The starting design is a 67-residue helical minibinder that lays its third helix against a bacterial PIN family toxin, a component of a toxin-antitoxin system.

Target: MGKETKEGLRVVLDTNVFVSALLFRGETAKLVRWWQEGKIVPVVTGETYDELVTALKYPKFKLSAEESKAVMNEEVLPYIDVIEVTHPVKGTSPDPDDDKFLSCAVSGKTTYLVTGDKGLLSLGQYRGLRITGVREFIEKMEKK

Starting design: MKTLKEIFIEYLSKSPEVAAALIKSLKKLYEKIKKVEDEETRARYMRRFKRKVKNLARLFLWFAKAQ

Here is the predicted structure of the unmutated complex.
């Protein structure tokens, strides 16, 4: 038996962070490089995946149907982990629409939820899950 | 503009041609990966491929339940 390979850090990215990483230059784009290298593993559910697909189609991003499909097939699907919600979370975040990211994070046994949403950030931690902003997460990853 | 859910429902109910195209595309990618000479690179690409196939299957099941 060969040496056991260490798996990448399991994380949930809210939809805005995911879109920012995929479409814009800057600090957030480091997340794409890290998941391509296996350093992090973005975890999603069907619901959060569907939200990401929908967001990539917003007219302001000016992606054709072919381009948005290519992003998902080439930059996302080979690297994420799609999981089922086994431990739903309800009534925890100030915005009920954000509970889906908590449900994903708990069910997916993740270490971090990376978000810019003030409501989610106000929770700080939830059952061992660290809830952080993008800059804070990147700083933590780069100090390792 | 079609969502991924709409694409999967269309795939399931109406279009063996779309299913065949997806399978053909995945087979082409698999064969391309097998030809990579560097063992570490080939293993990395194969892990990415297997993960993509698993994710597509899981998304298919999720969308099928949503009908």
């Amino acid at each position: 038996m060969g040496k056991e390979t260490k798996e990448g850090l399991r994380v949930v990215l809210d939809t805005n962070v995911f879109v920012s990483a995929l479409l814009f230059r800057g600090e957030t784009a480091k997340l794409v490089r890290w998941w391509q290298e296996g350093k992090i593993v973005p975890v999603v559910t069907g619901e959060t995946y569907d939200e990401l697909v929908t967001a990539l189609k917003y007219p302001k991003f000016k992606l054709s149907a072919e381009e948005s499909k290519a992003v998902m097939n080439e930059e996302v699907l080979p690297y994420i982990d799609v999981i089922e919600v086994t431990h739903p979370v309800k009534g925890t975040s100030p915005d009920p629409d954000d509970d889906k990211f908590l449900s994903c994070a708990v069910s997916g046994k993740t270490t971090y939820l990376v978000t810019g949403d003030k409501g989610l950030l106000s929770l700080g931690q939830y059952r061992g899950l660290r809830i952080t902003g993008v800059r804070e997460f990147i700083e933590k990853m780069e100090k390792k | 503009m079609k969502t991924l859910k709409e694409i999967f429902i269309e795939y399931l109910s109406k279009s063996p041609e779309v299913a065949a195209a997806l399978i053909k595309s995945l087979k082409k990618l698999y064969e391309k990966i097998k030809k990579v000479e560097d063992e570490e690179t080939r293993a990395r690409y194969m892990r990415r491929f297997k993960r993509k196939v698993k994710n597509l299957a899981r998304l298919f099941l999720w969308f099928a339940k949503a009908q």

The middle of that helix follows the target loop from Leu77 to Val82, while its end reaches target Gly46, Glu47 and Asp50. Each reported effect rests on how computer modelling judges the interface, so structures and outcomes alike are computed, not measured. Residues are the binder's unless marked as the target's.

What follows from Thr3 to Phe, Leu4 to Ile, Arg51 to Glu and Leu59 to Tyr? Thr3 grazes the target, both leucines rest on target Tyr49, and Arg51 lies against target Pro78 and Tyr79.

Prediction: This is a far poorer predicted binder, with no reliable placement. Glu would lose Arg51's hydrogen bond to the target Ile80 backbone, and Tyr may crowd position 59.

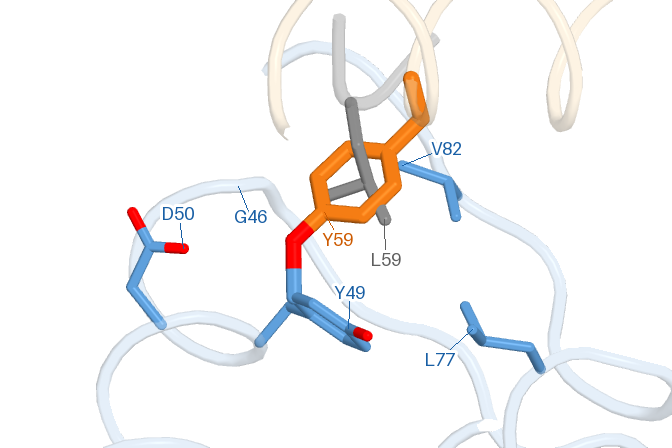
Leu59 to Tyr near target Tyr49 and Val82, with the old side chain gray, the new one orange and target residues blue. In every panel, a dashed line is a polar contact in that particular model; the text goes by what most predictions agree on, which may be fewer bonds.

How do Met1 to Gln, Ala57 to Gly, Trp62 to Tyr and Phe63 to Lys fare? Met1 and Ala57 make little or no contact, Trp62 covers target Gly46 and Glu47, and Phe63 meets target Asp50.

Prediction: A better predicted binder results and becomes the best design so far. Tyr62 still covers target Gly46, and Lys63 forms a salt bridge with target Asp50. Pairing that acid with a positive charge plausibly helps, though no substitution is isolated.

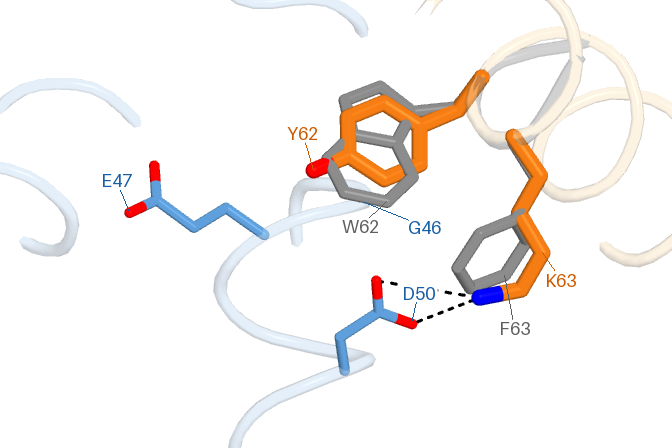
Trp62 to Tyr and Phe63 to Lys near target Gly46, Glu47 and Asp50.

What about Asn55 to Phe, Leu59 to Met and Tyr62 to Trp? Asn55 hydrogen-bonds to the backbone of target Leu77, Ile80 and Val82, Leu59 contacts target Tyr49 and Val82, and Tyr62 covers target Gly46.

Prediction: The variant is a much poorer predicted binder and finds no dependable position. Phe cannot replace the amide's hydrogen bonds, a likely cause.

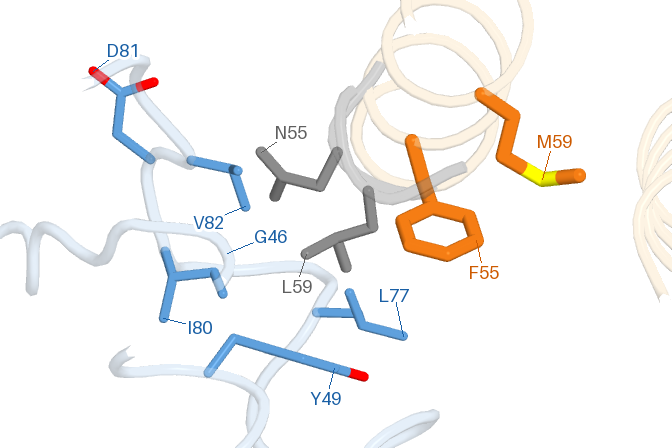
Asn55 to Phe and Leu59 to Met near target Tyr49, Ile80 and Val82.

What happens with Val36 to Ile, Lys54 to Arg, Tyr62 to Trp and Lys63 to Ile? Val36 has no lasting contact, Lys54 brushes target Asp81, Tyr62 meets target Gly46, and Lys63 pairs with target Asp50.

Prediction: They make a far poorer predicted binder, without a trustworthy placement. Ile63 cannot form the salt bridge, but the starting design docks without it, so that explanation is incomplete.

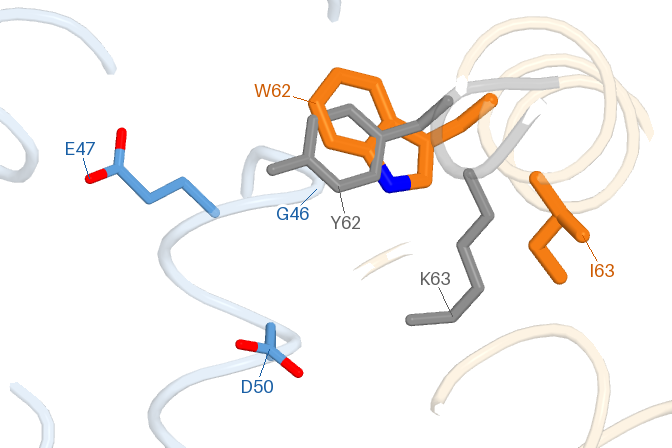
Tyr62 to Trp and Lys63 to Ile near target Gly46, Glu47 and Asp50.

How do Ile9 to Asn, Ala21 to Pro and Arg58 to Lys compare? Only Arg58 holds the target, pairing with its Asp81 and hydrogen-bonding to its Val82 backbone.

Prediction: This is about as good a predicted binder, and is not kept. Lys58 preserves both interactions, suggesting that either long, positive side chain serves.

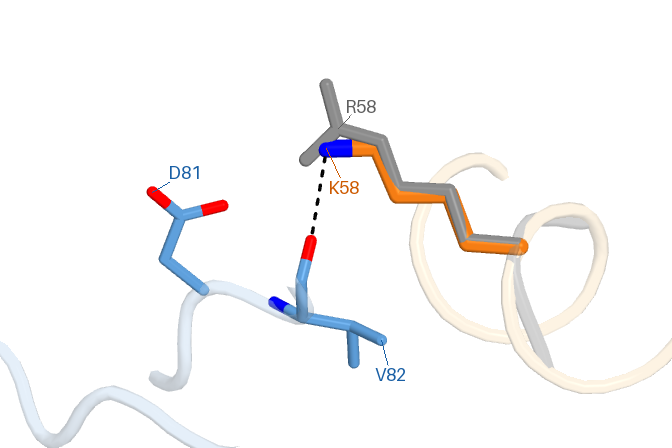
Arg58 to Lys beside target Asp81 and Val82.

What comes of Arg51 to Leu, Asn55 to Val and Leu59 to Met? The first two positions hydrogen-bond to the target loop's backbone, and Leu59 touches target Tyr49 and Val82.

Prediction: The result is a much poorer predicted binder whose position is uncertain. Nonpolar side chains probably leave the loop's backbone without partners.

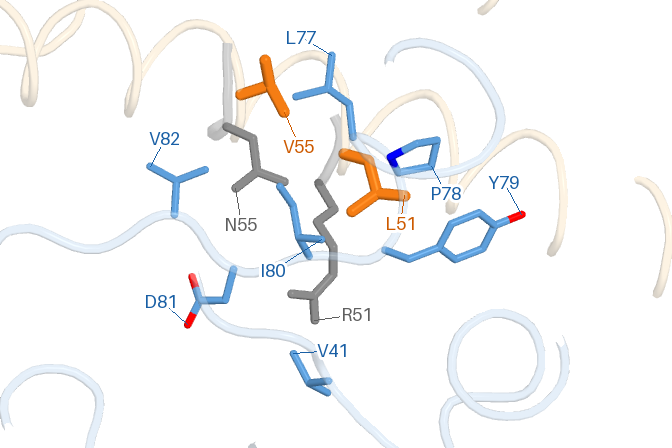
Asn55 to Val and Arg51 to Leu along target Leu77 to Val82.

And Tyr11 to Met, Ala21 to Pro and Arg58 to Lys? Tyr11 and Ala21 make no steady contact, while Arg58 engages target Asp81 and Val82.

Prediction: This better predicted binder becomes the best design so far. Lys58 keeps Arg's contacts, and Met11 and Pro21 add none, so contacts do not explain the gain. The earlier variant with Pro21 and Lys58 suggests that having Met11, or retaining Ile9, matters.

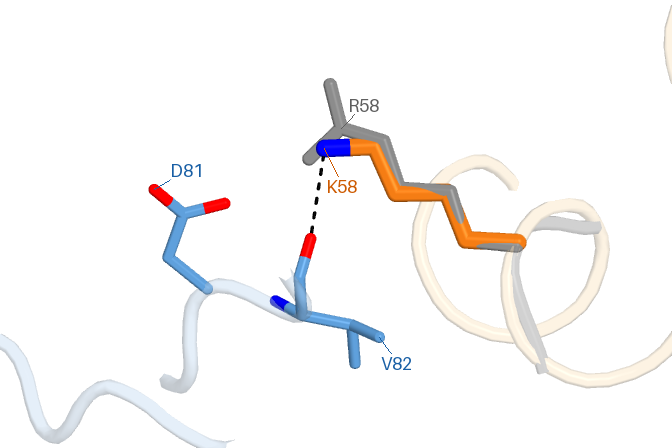
Arg58 to Lys with target Asp81 and Val82.

What do Arg48 to Asn, Leu56 to Ile and Tyr62 to Asn do? Arg48 reaches the target's Gln36 backbone and Tyr79, Leu56 touches target Leu77, and Tyr62 covers target Gly46.

Prediction: They give a far poorer predicted binder that cannot be placed reliably. Asn may be too short at 48 and offer too little surface at 62.

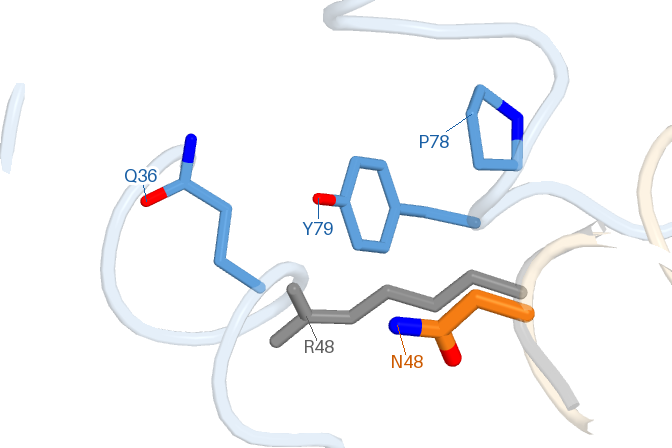
Arg48 to Asn near target Gln36, Pro78 and Tyr79.

How about Arg51 to Tyr, Leu59 to Tyr, Tyr62 to Leu and Lys63 to Asp? In order, the old residues meet target Pro78 to Ile80, Tyr49 and Val82, Gly46, and, now only faintly, Asp50.

Prediction: A much poorer predicted binder emerges, with no settled placement. The rings may fit badly, and Asp63 could repel target Asp50.

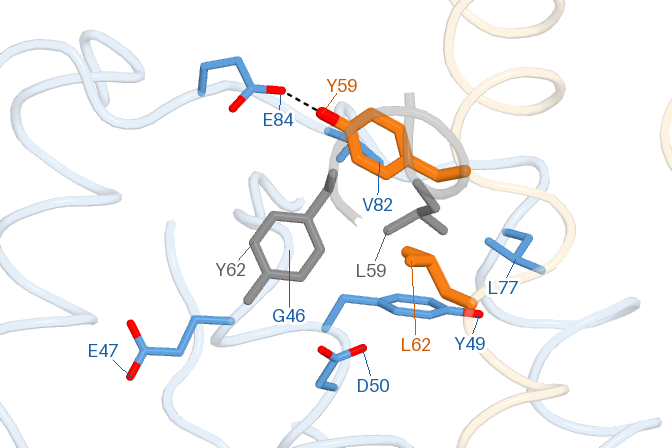
Leu59 to Tyr and Tyr62 to Leu near target Gly46, Tyr49 and Val82.

What is the effect of Ser25 to Glu, Lys50 to Glu and Leu56 to Glu? Only Leu56 has a steady partner, target Leu77.

Prediction: Neither a better nor a poorer predicted binder, it is set aside. Glu56 still leans on target Leu77, perhaps through its methylene groups. Lys52 stops packing against target Asn73, and Lys65 loses its salt bridge to target Glu84, at no evident net cost.

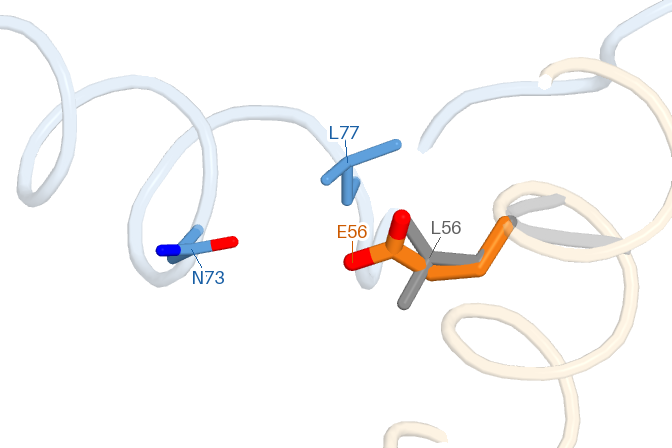
Leu56 to Glu near target Asn73 and Leu77.

Where do Ser13 to Lys, Val18 to Arg, Ser25 to Glu and Lys65 to Arg lead? Of these, only Lys65 holds the target, through its Glu84.

Prediction: The variant is a comparable predicted binder and is not adopted. Arg65 keeps the salt bridge, as its charge would suggest, while Arg48 loses its hydrogen bond to target Gln36.

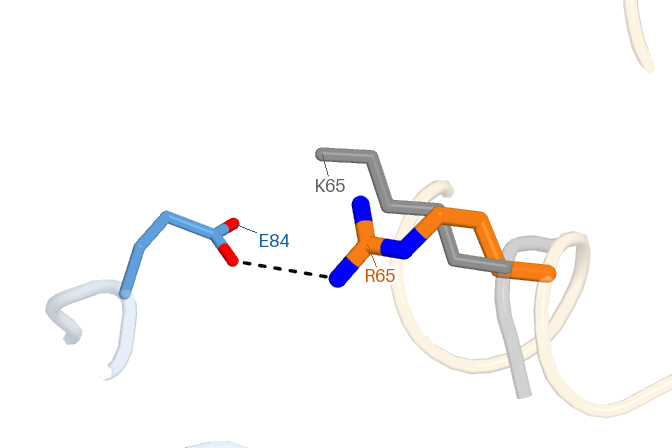
Lys65 to Arg beside target Glu84.

What about Arg51 to Tyr, Leu56 to Pro, Leu59 to Ala and Lys65 to Arg? The old residues meet, respectively, target Pro78 to Ile80, Leu77, Tyr49 and Val82, and Glu84.

Prediction: This is a far poorer predicted binder, lacking a credible placement. Pro may kink the binding helix, and Ala59 would give up nonpolar packing.

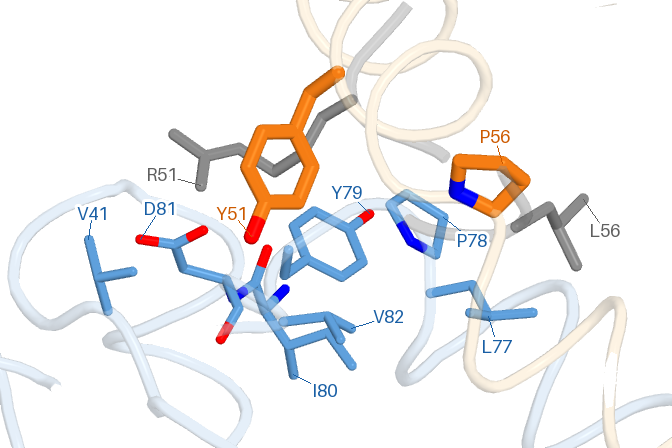
Arg51 to Tyr and Leu56 to Pro along target Leu77 to Val82.

How do Arg51 to Gly, Asn55 to Gln and Leu61 to Ile fare? Arg51 and Asn55 bond to the target loop's backbone, while Leu61 has no steady partner.

Prediction: They yield a poorer predicted binder. Gly51 only grazes target Leu77, and Gln55 retains just the backbone bond to target Val82. Arg48 leaves target Gln36 and Tyr79 for Glu74, and Lys52 loses its bond to the target Asn73 side chain. This looser grip probably explains the decline.

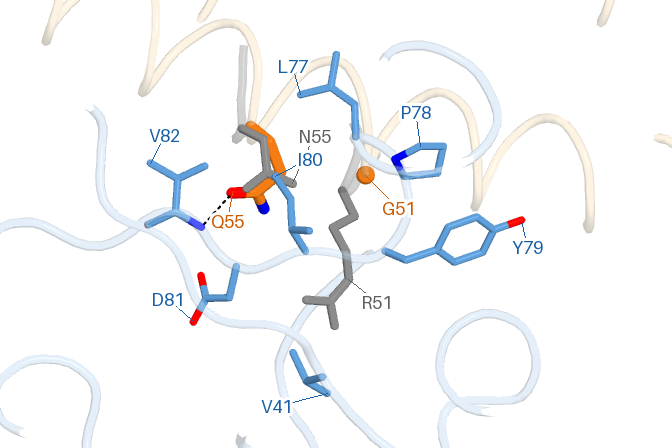
Asn55 to Gln and Arg51 to Gly along target Leu77 to Val82.

What happens with Arg48 to Lys, Arg51 to Glu, Lys52 to Glu and Asn55 to Phe? All four hydrogen-bond to the target backbone, Lys52 doing so at target Asn73.

Prediction: The outcome is a much poorer predicted binder with no convincing position. Glu and Phe side chains cannot donate hydrogen bonds to backbone carbonyls, which likely contributes.

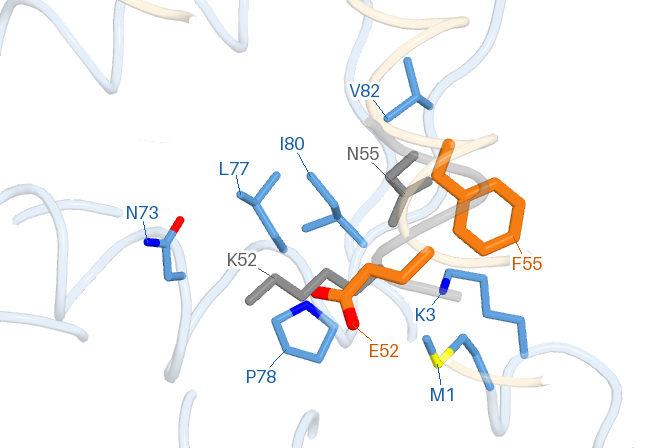
Asn55 to Phe and Lys52 to Glu near target Asn73, Leu77 and Ile80.

And Arg48 to Tyr, Lys52 to Arg and Leu59 to Phe? Arg48 meets target Gln36 and Tyr79, Lys52 target Asn73, Leu77 and Pro78, and Leu59 target Tyr49 and Val82.

Prediction: This far poorer predicted binder sits differently. Tyr48 moves to target Lys6 and Glu7, Arg52 to target Asp81, and Phe59 adds target Gly46. The bulkier side chains may not suit the original arrangement.

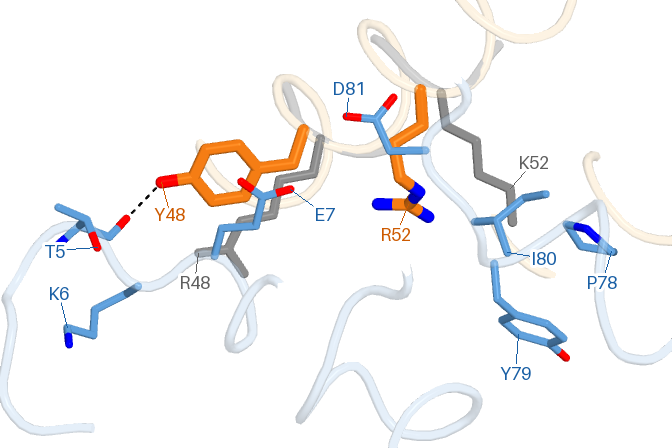
Lys52 to Arg and Arg48 to Tyr with target Lys6, Glu7 and Asp81.

What follows from Lys52 to Gln, Gly57 to Leu, Lys58 to Arg and Tyr62 to Arg? Gly57 has no steady partner, and the others engage target Asn73, Asp81 and Gly46, respectively.

Prediction: It is a much poorer predicted binder, with no secure placement. Arg58 docks in earlier designs, so losing Lys52's reach or Tyr62's ring seems a likelier cause.

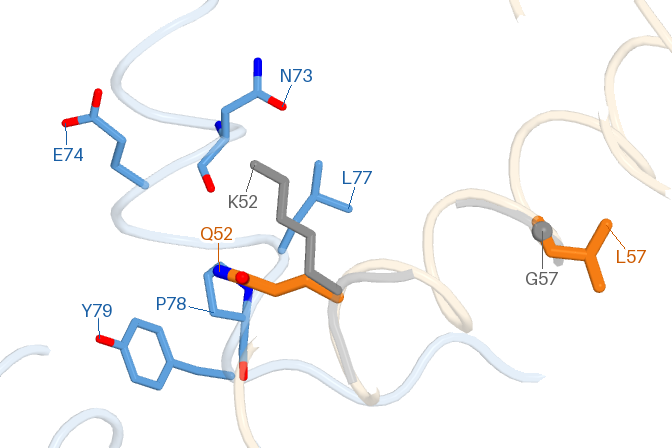
Lys52 to Gln and Gly57 to Leu near target Asn73, Leu77 and Pro78.

The overall best, a far better predicted binder than the start, has a confidently modelled interface and carries Gln1, Met11, Pro21, Gly57, Lys58, Tyr62 and Lys63.

Final design: QKTLKEIFIEMLSKSPEVAAPLIKSLKKLYEKIKKVEDEETRARYMRRFKRKVKNLGKLFLYKAKAQ

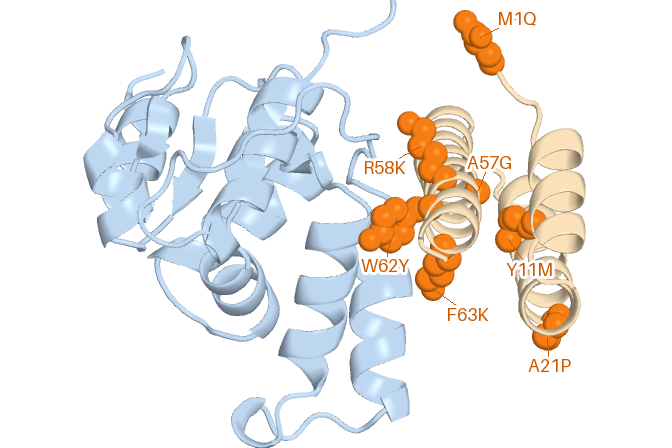
The final complex, with the target pale blue, the binder pale orange and side chains that differ from the start as orange spheres.

The predictions favor a helix that supplies hydrogen bonds to the target's backbone: Asn55 at target Leu77, Ile80 and Val82, with long, positive Arg48, Arg51 and Lys52 at target Gln36, Ile80 and Asn73. They also favor Leu59 against target Tyr49 and Val82, Tyr62 over target Gly46, and Lys or Arg at 58 and 65 facing target Asp81 and Glu84. Lys63 suits target Asp50, though that contact fades, and position 56 accepts Leu or Glu.

Because substitutions come in groups, individual blame is uncertain. Still, the predictions argue against replacing Asn55, putting acidic, nonpolar or aromatic residues at 51, shrinking or enlarging Leu59, and placing proline within the binding helix.